Student: The target is a peroxiredoxin, alkyl hydroperoxide reductase subunit C, from Pseudoclavibacter.

Its sequence: MSEFAPPLESISLVDHRGGMRVVAGPAASARLLVFVPGAFTPVCADEVRELVELVDSARNTGRSSALAPGFEVFVVATDSAATLRAWLHDLGADGVLTGCSDFWPHGRAARAYGAFDEGSGAATRRTFLLRADGSYRLVASAHPGEARVRADHAAALHLLAEGL

The starting minibinder, 63 residues long: MKFTDEELIEILPEIFEEFLFYLKEFIRVRKEKPEESPREQYVKFKIKYLLKLWKKLKDKFLA

In silico complex, binder last:
Amino acid sequence: MSEFAPPLESISLVDHRGGMRVVAGPAASARLLVFVPGAFTPVCADEVRELVELVDSARNTGRSSALAPGFEVFVVATDSAATLRAWLHDLGADGVLTGCSDFWPHGRAARAYGAFDEGSGAATRRTFLLRADGSYRLVASAHPGEARVRADHAAALHLLAEGL
Amino acid sequence: MKFTDEELIEILPEIFEEFLFYLKEFIRVRKEKPEESPREQYVKFKIKYLLKLWKKLKDKFLA
């Protein structure tokens, strides 16, 4: 069992629908923060499709608790909000996942979480579980070109569905 | 991929500006390193897909 780290300084990013999402620091809900190297890459697309399936399942299972606040799942990349919108729409994910643009300042959120590759200028494949108070924990990662393990995302989503 | 005209008006210009950002980045990266770097590989990839995406959405908007 890894411990939660203290909250980072607050960061808000523009989401794929033009809203603002708190990706670091306190917010109304717990969140899963999924960094991806970029929209429209094959590995990222496979991971997003898998996430949609897992999130739908977790929300259906967790619906039984009327007292639990909802949770949100953010896909964060150094693409623009418009690119993320088009990408998530293409994958059938735009009603399930929230795309958050780390485009400008470039990689600001990824850098804060230690999920930025200075060589490529893209986010690395790291997934963080965030409590509402902004404390966070790394729950999945993968090497370049490899997908994160499905079971790691499923376990994190199970914790969120239970009211983390 | 279906978007309303209102949605296309919002996203088409931003996708094009993102494409221009990466095109400028490609020029900068080539000046700094003559051999292909991980950044150049990523930027080329982004240019290719953003142009294809923009063209596809633009054609639907202008149809």

How does the binder sit?

Tutor: Two helices lie against the target's helix around Ala82 and the neighboring loops. The first reaches target Ser80, Arg85 and Phe103; the second reaches target Phe40, Asp79 and Ser120. The structures and binding effects are all computed, and may be mistaken.

Student: Does asparagine in place of the binder's Glu7 disrupt association?

Tutor: Yes, it is predicted to. This first-helix glutamate packs against target Arg85 and forms a salt bridge with it. Shorter, uncharged asparagine only grazes the arginine, which probably explains the loss.

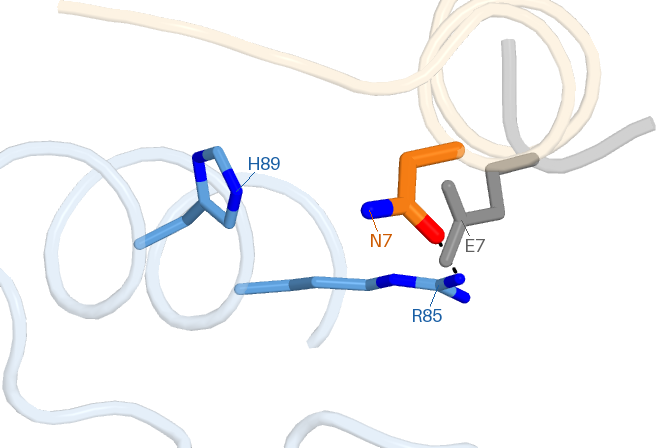
Asparagine (orange) in place of Glu7 (gray), with target Arg85 and His89 (blue). Only one of the repeated predictions is pictured each time, with dashes for its possible hydrogen bonds; only those that persist from model to model count as bonds in the text.

Student: Does asparagine in place of Leu57, in the second helix, raise, lower or preserve binding?

Tutor: It lowers predicted binding. Leucine just brushes target Ala86, and asparagine makes no lasting contact. The binder also loses contacts with target His89 and Ala82, while gaining one with His106, so leucine may help position its neighbors.

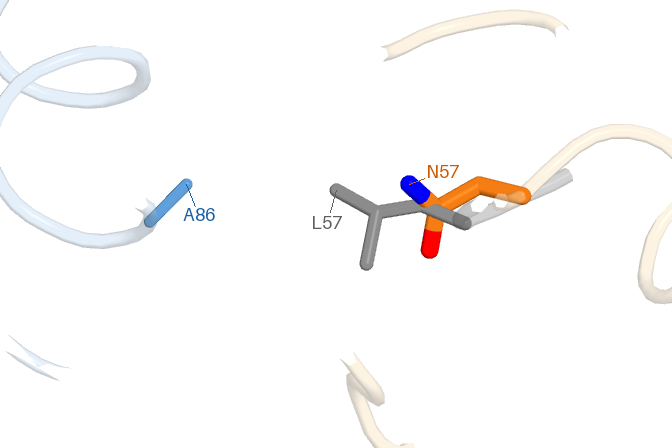
Asparagine in place of Leu57, with target Ala86.

Student: Would tryptophan in place of Phe21, in the first helix, make binding worse or better?

Tutor: Better, by prediction, and it joins the baseline, the best design so far. Phenylalanine touches only target Phe103, whereas the broader ring also covers Trp104 and His106, plausibly filling out an aromatic patch. Binder Tyr22 and Arg39 gain hydrogen bonds too.

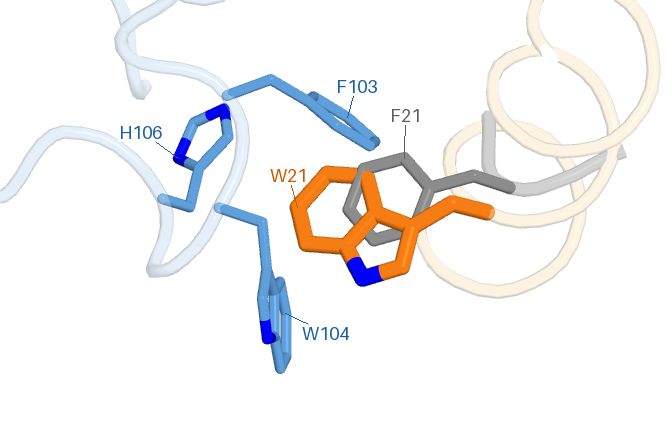
Tryptophan in place of Phe21, with target Phe103, Trp104 and His106.

Student: Is binding enhanced by leucine in place of Glu10 with glutamine in place of Glu18, both in the first helix?

Tutor: No, modelled binding falls sharply. Leucine gives up a salt bridge to target Arg85. Glutamine keeps the hydrogen bonds to target Ser80 and Thr83 and removes a like charge beside Asp79, which looks harmless. But binder Glu14 and Tyr22 each lose a hydrogen bond, and this step cannot apportion the blame.

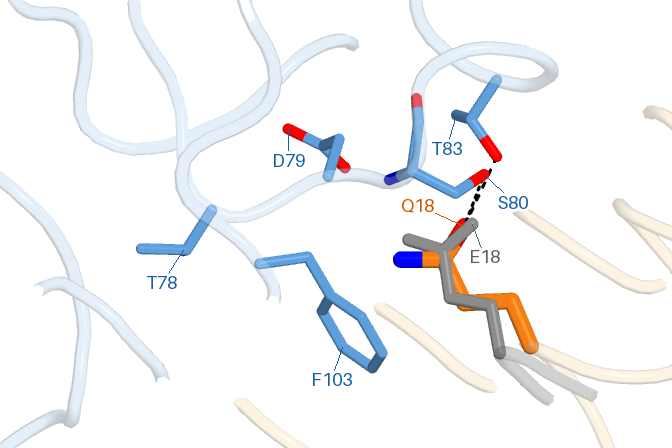
Glutamine in place of Glu18, with target Asp79, Ser80, Thr83 and Phe103.

Student: Does serine in place of Met1, at the binder's tip, disrupt association?

Tutor: No, predicted association is about the same, so methionine stays. Its packing on target Ala86, His89 and Asp90 gives way to a backbone hydrogen bond with His89. The hydrogen bonds recently gained by binder Tyr22 and Arg39 vanish too, suggesting they are dispensable.

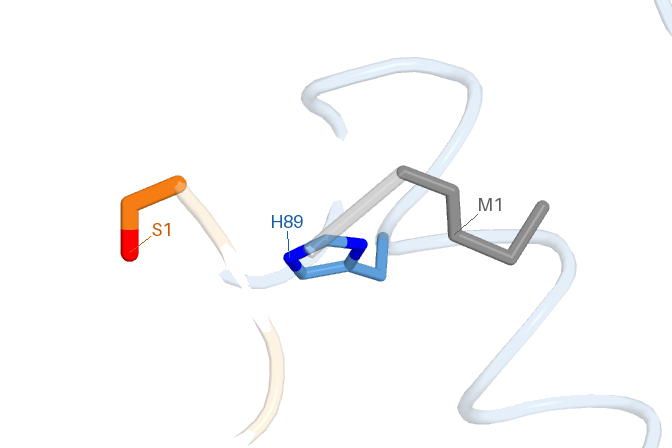
Serine in place of Met1, with target His89 and the old binder overlaid on the new pose.

Student: What does tyrosine in place of Trp21 do to binding?

Tutor: It lowers it, in the model. Like phenylalanine, tyrosine reaches target Phe103 but misses Trp104 and His106. A single ring seems too small to span this patch.

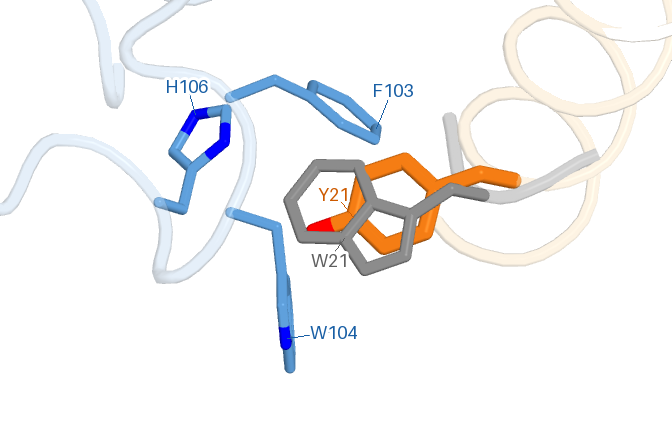
Tyrosine in place of Trp21, with target Phe103, Trp104 and His106.

Student: Would alanine in place of the second helix's Arg39 be worse or better?

Tutor: Worse, the prediction says. Arginine hydrogen-bonds to the backbone of target Glu118 and Ser120 and packs on Gly121. Alanine loses all that, though it still touches Ser120 and keeps the backbone bond to Gly119. The long side chain probably helps hold this loop.

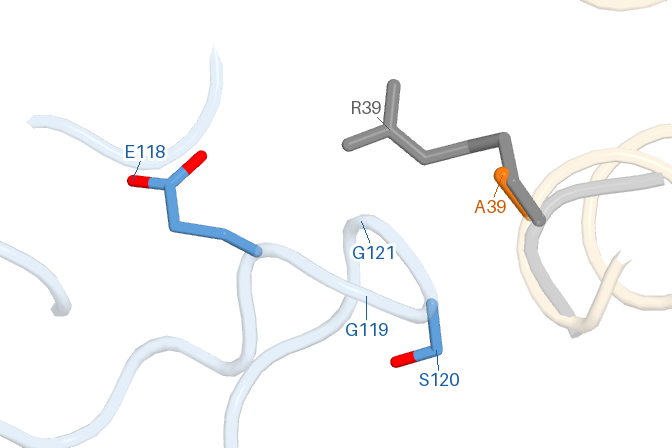
Alanine in place of Arg39, with target Glu118, Gly119, Ser120 and Gly121.

Student: Is binding enhanced by methionine in place of Ile11 with histidine in place of Tyr42, one in each helix?

Tutor: Yes, predicted binding improves, and both enter the baseline. Flexible methionine keeps isoleucine's packing on target Ala82 and Arg85 and adds Ala86. Histidine retains only target Ala122, giving up tyrosine's hydrogen bonds to Pro37 and Thr78. The contacts don't clearly explain the gain, and neither mutation can take sole credit.

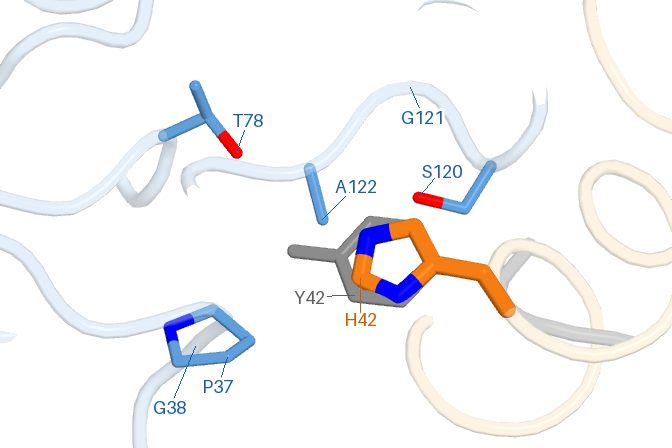
Histidine in place of Tyr42, with target Pro37, Thr78 and Ala122.

Student: Does glycine in place of Lys2, with tyrosine in place of the binder's Glu40, disrupt association?

Tutor: No, computed association hardly changes, and the baseline stands. Near the tip, lysine's backbone bond to target His89 dwindles to a glancing touch. Neither residue at second-helix position 40 engages the target consistently.

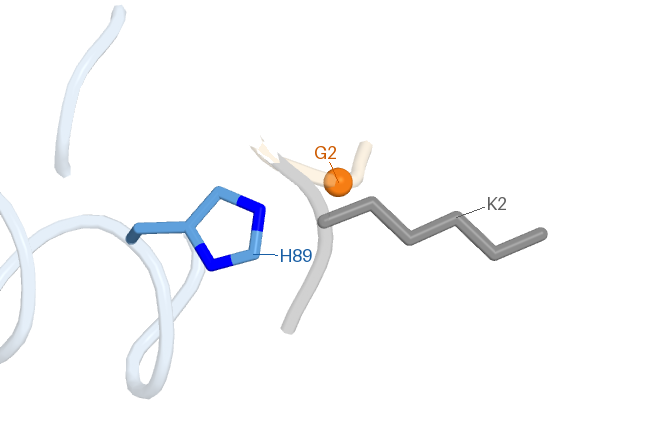
Glycine in place of Lys2, with target His89.

Student: Does glycine in place of Met1 raise, lower or preserve binding?

Tutor: It roughly preserves predicted binding, and is not kept. Packing on target Asp90 disappears, while the backbone bond to target His89 passes from binder Lys2 to the glycine. Such a bond needs no side chain, which may explain the tolerance.

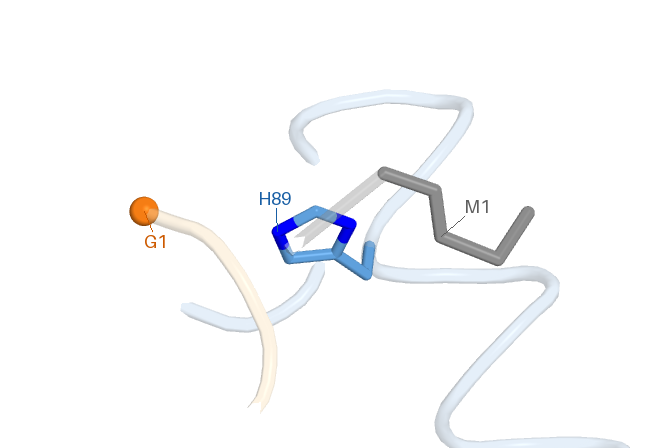
Glycine in place of Met1, with target His89 and the old binder overlaid on the new pose.

Student: Would lysine in place of Glu14 with aspartate in place of Glu18, along the first helix, be worse or better?

Tutor: Much worse, as modelled. Glu14 hydrogen-bonds to the backbone of target Ala81 and Ala82, at a helix start, where exposed amides welcome negative charge. Lysine cannot accept those bonds. Shorter aspartate still bonds to target Ser80 and Thr83, but loses Glu18's packing and its bond to the Ser80 backbone. Either mutation could be responsible.

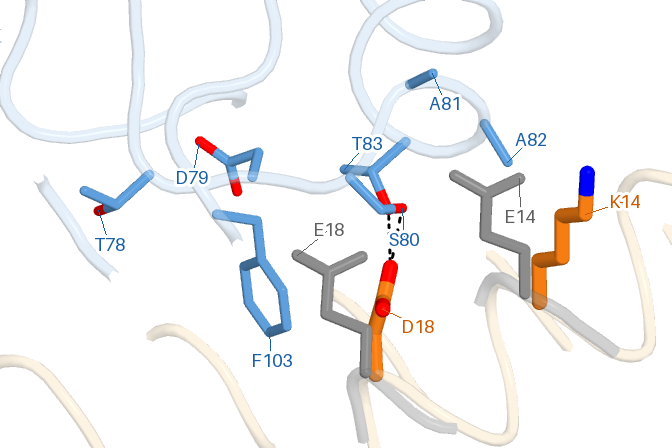
Lysine in place of Glu14 and aspartate in place of Glu18, with target Ser80, Ala81, Ala82 and Thr83.

Student: Is binding enhanced by glycine in place of Met1 with arginine in place of the second helix's Lys56?

Tutor: No, the prediction is essentially unaltered, and neither is kept. Arginine forms a salt bridge with target Asp90, where lysine had no stable partner. The tip, meanwhile, loses its packing on Asp90 and its bond to target His89. These effects may cancel, or all be minor.

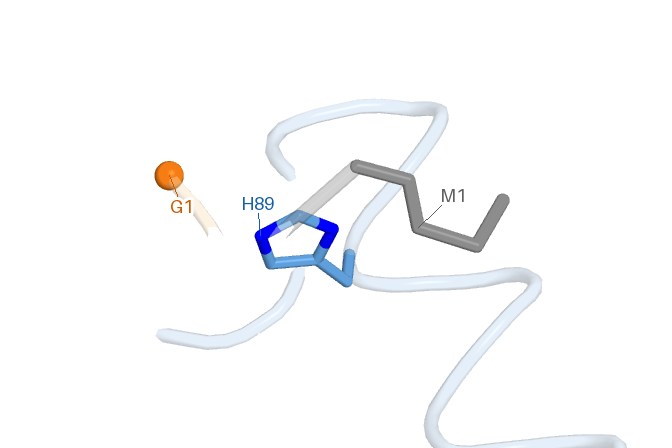
Glycine in place of Met1, with target His89 and the old binder overlaid on the new pose.

Student: Does lysine in place of Arg28, with glutamate in place of Lys60, disrupt association?

Tutor: No, it is expected to stay about level, leaving the baseline unchanged. Neither position, one in each helix, holds the target before or after, which probably explains why even a charge reversal is tolerated.

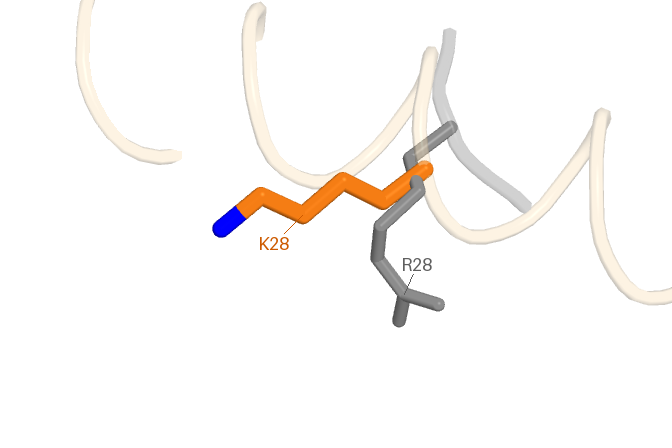
Lysine in place of Arg28, with no target residue near enough to draw.

Student: What happens to binding with glycine in place of Met1 and asparagine in place of Leu62?

Tutor: Predicted binding is preserved, and the baseline stays. Glycine again trades packing on target Asp90 for a backbone bond to His89. Position 62, ending the second helix, remains off the interface. Binder Lys56 gains a salt bridge to Asp90, without evident benefit.

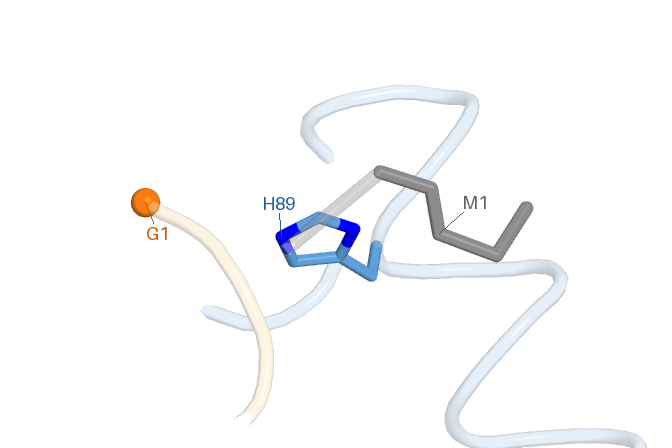
Glycine in place of Met1, with target His89 and the old binder overlaid on the new pose.

Student: Would proline in place of Glu17 with arginine in place of Lys56 be worse or better?

Tutor: Far worse, by prediction. Neither original residue has a regular target partner; proline skims target Phe103, and arginine finds none here. Binder Met11, Glu14 and Leu50 each lose packing. Since this arginine was tolerated earlier, proline is the likelier cause: lacking a backbone amide hydrogen, it could distort the first helix.

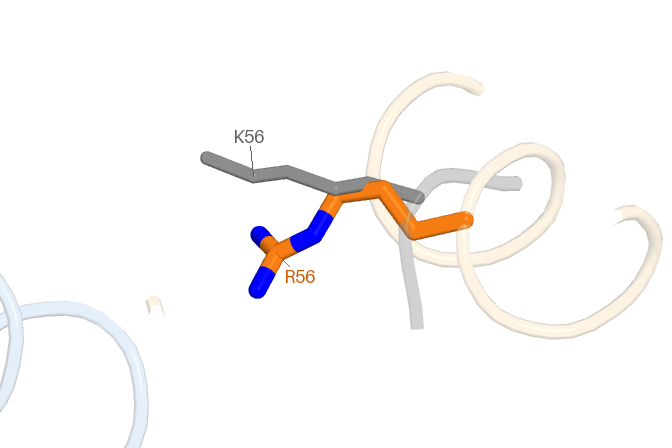
Arginine in place of Lys56, with no target residue near enough to draw.

Student: Is binding enhanced by arginine in place of Met11 with lysine in place of Arg39?

Tutor: No, computed binding is greatly diminished. Arginine keeps target Ala82 and bonds to the His16 backbone, but loses Arg85 and Ala86, perhaps repelled by Arg85. Lysine loses the bond to target Glu118, and the binder's tip releases His89 and Asp90. Either mutation, or both, may be at fault.

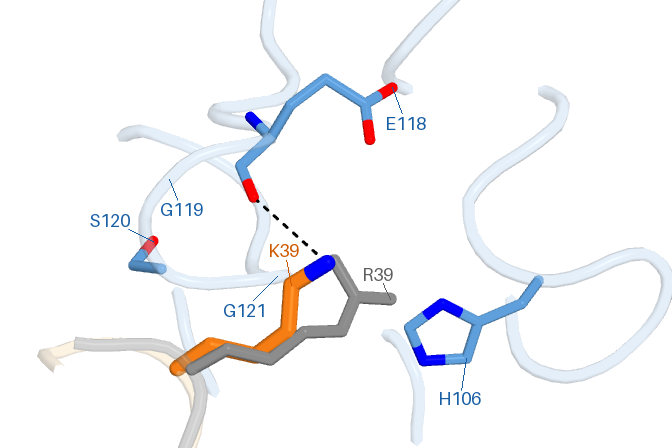
Lysine in place of Arg39, with target Glu118, Gly119, Ser120 and Gly121.

Student: Which design comes out best, and what does this target want?

Tutor: The one carrying Met11, Trp21 and His42, predicted to bind far better than the start, with a confidently modelled interface.

Its sequence: MKFTDEELIEMLPEIFEEFLWYLKEFIRVRKEKPEESPREQHVKFKIKYLLKLWKKLKDKFLA

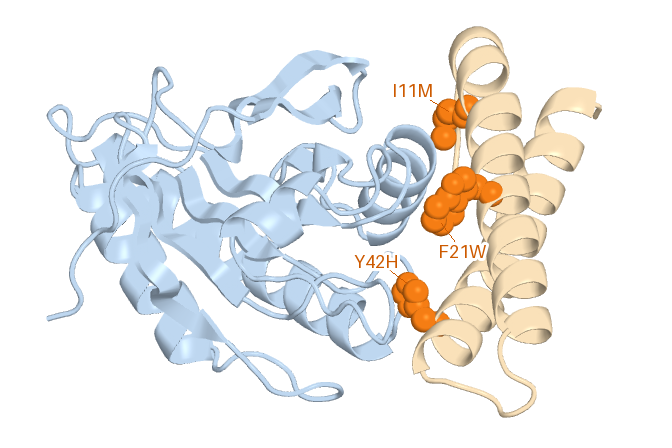
The final complex, with the target pale blue, the binder pale orange and the changed side chains as orange spheres.

Tutor: The predictions favor a broad aromatic at binder position 21, spanning target Phe103, Trp104 and His106, and arginine at 39, against the loop around target Gly119. They favor methionine at 11, over target Ala82 and Ala86, with histidine at 42, though these are supported only as a pair.

Glutamates at binder positions 14 and 18 appear to anchor the start of the target's helix, and acids at 7 and 10 seem worth keeping near target Arg85; of these four, only position 7 is tested alone. Leucine is preferred to asparagine at 57. The binder's tip and positions 28, 40, 60 and 62 look tolerant.

The predictions discourage smaller side chains at 21 and 39 and, less certainly, positive charge at 11 or 14 and proline within the first helix.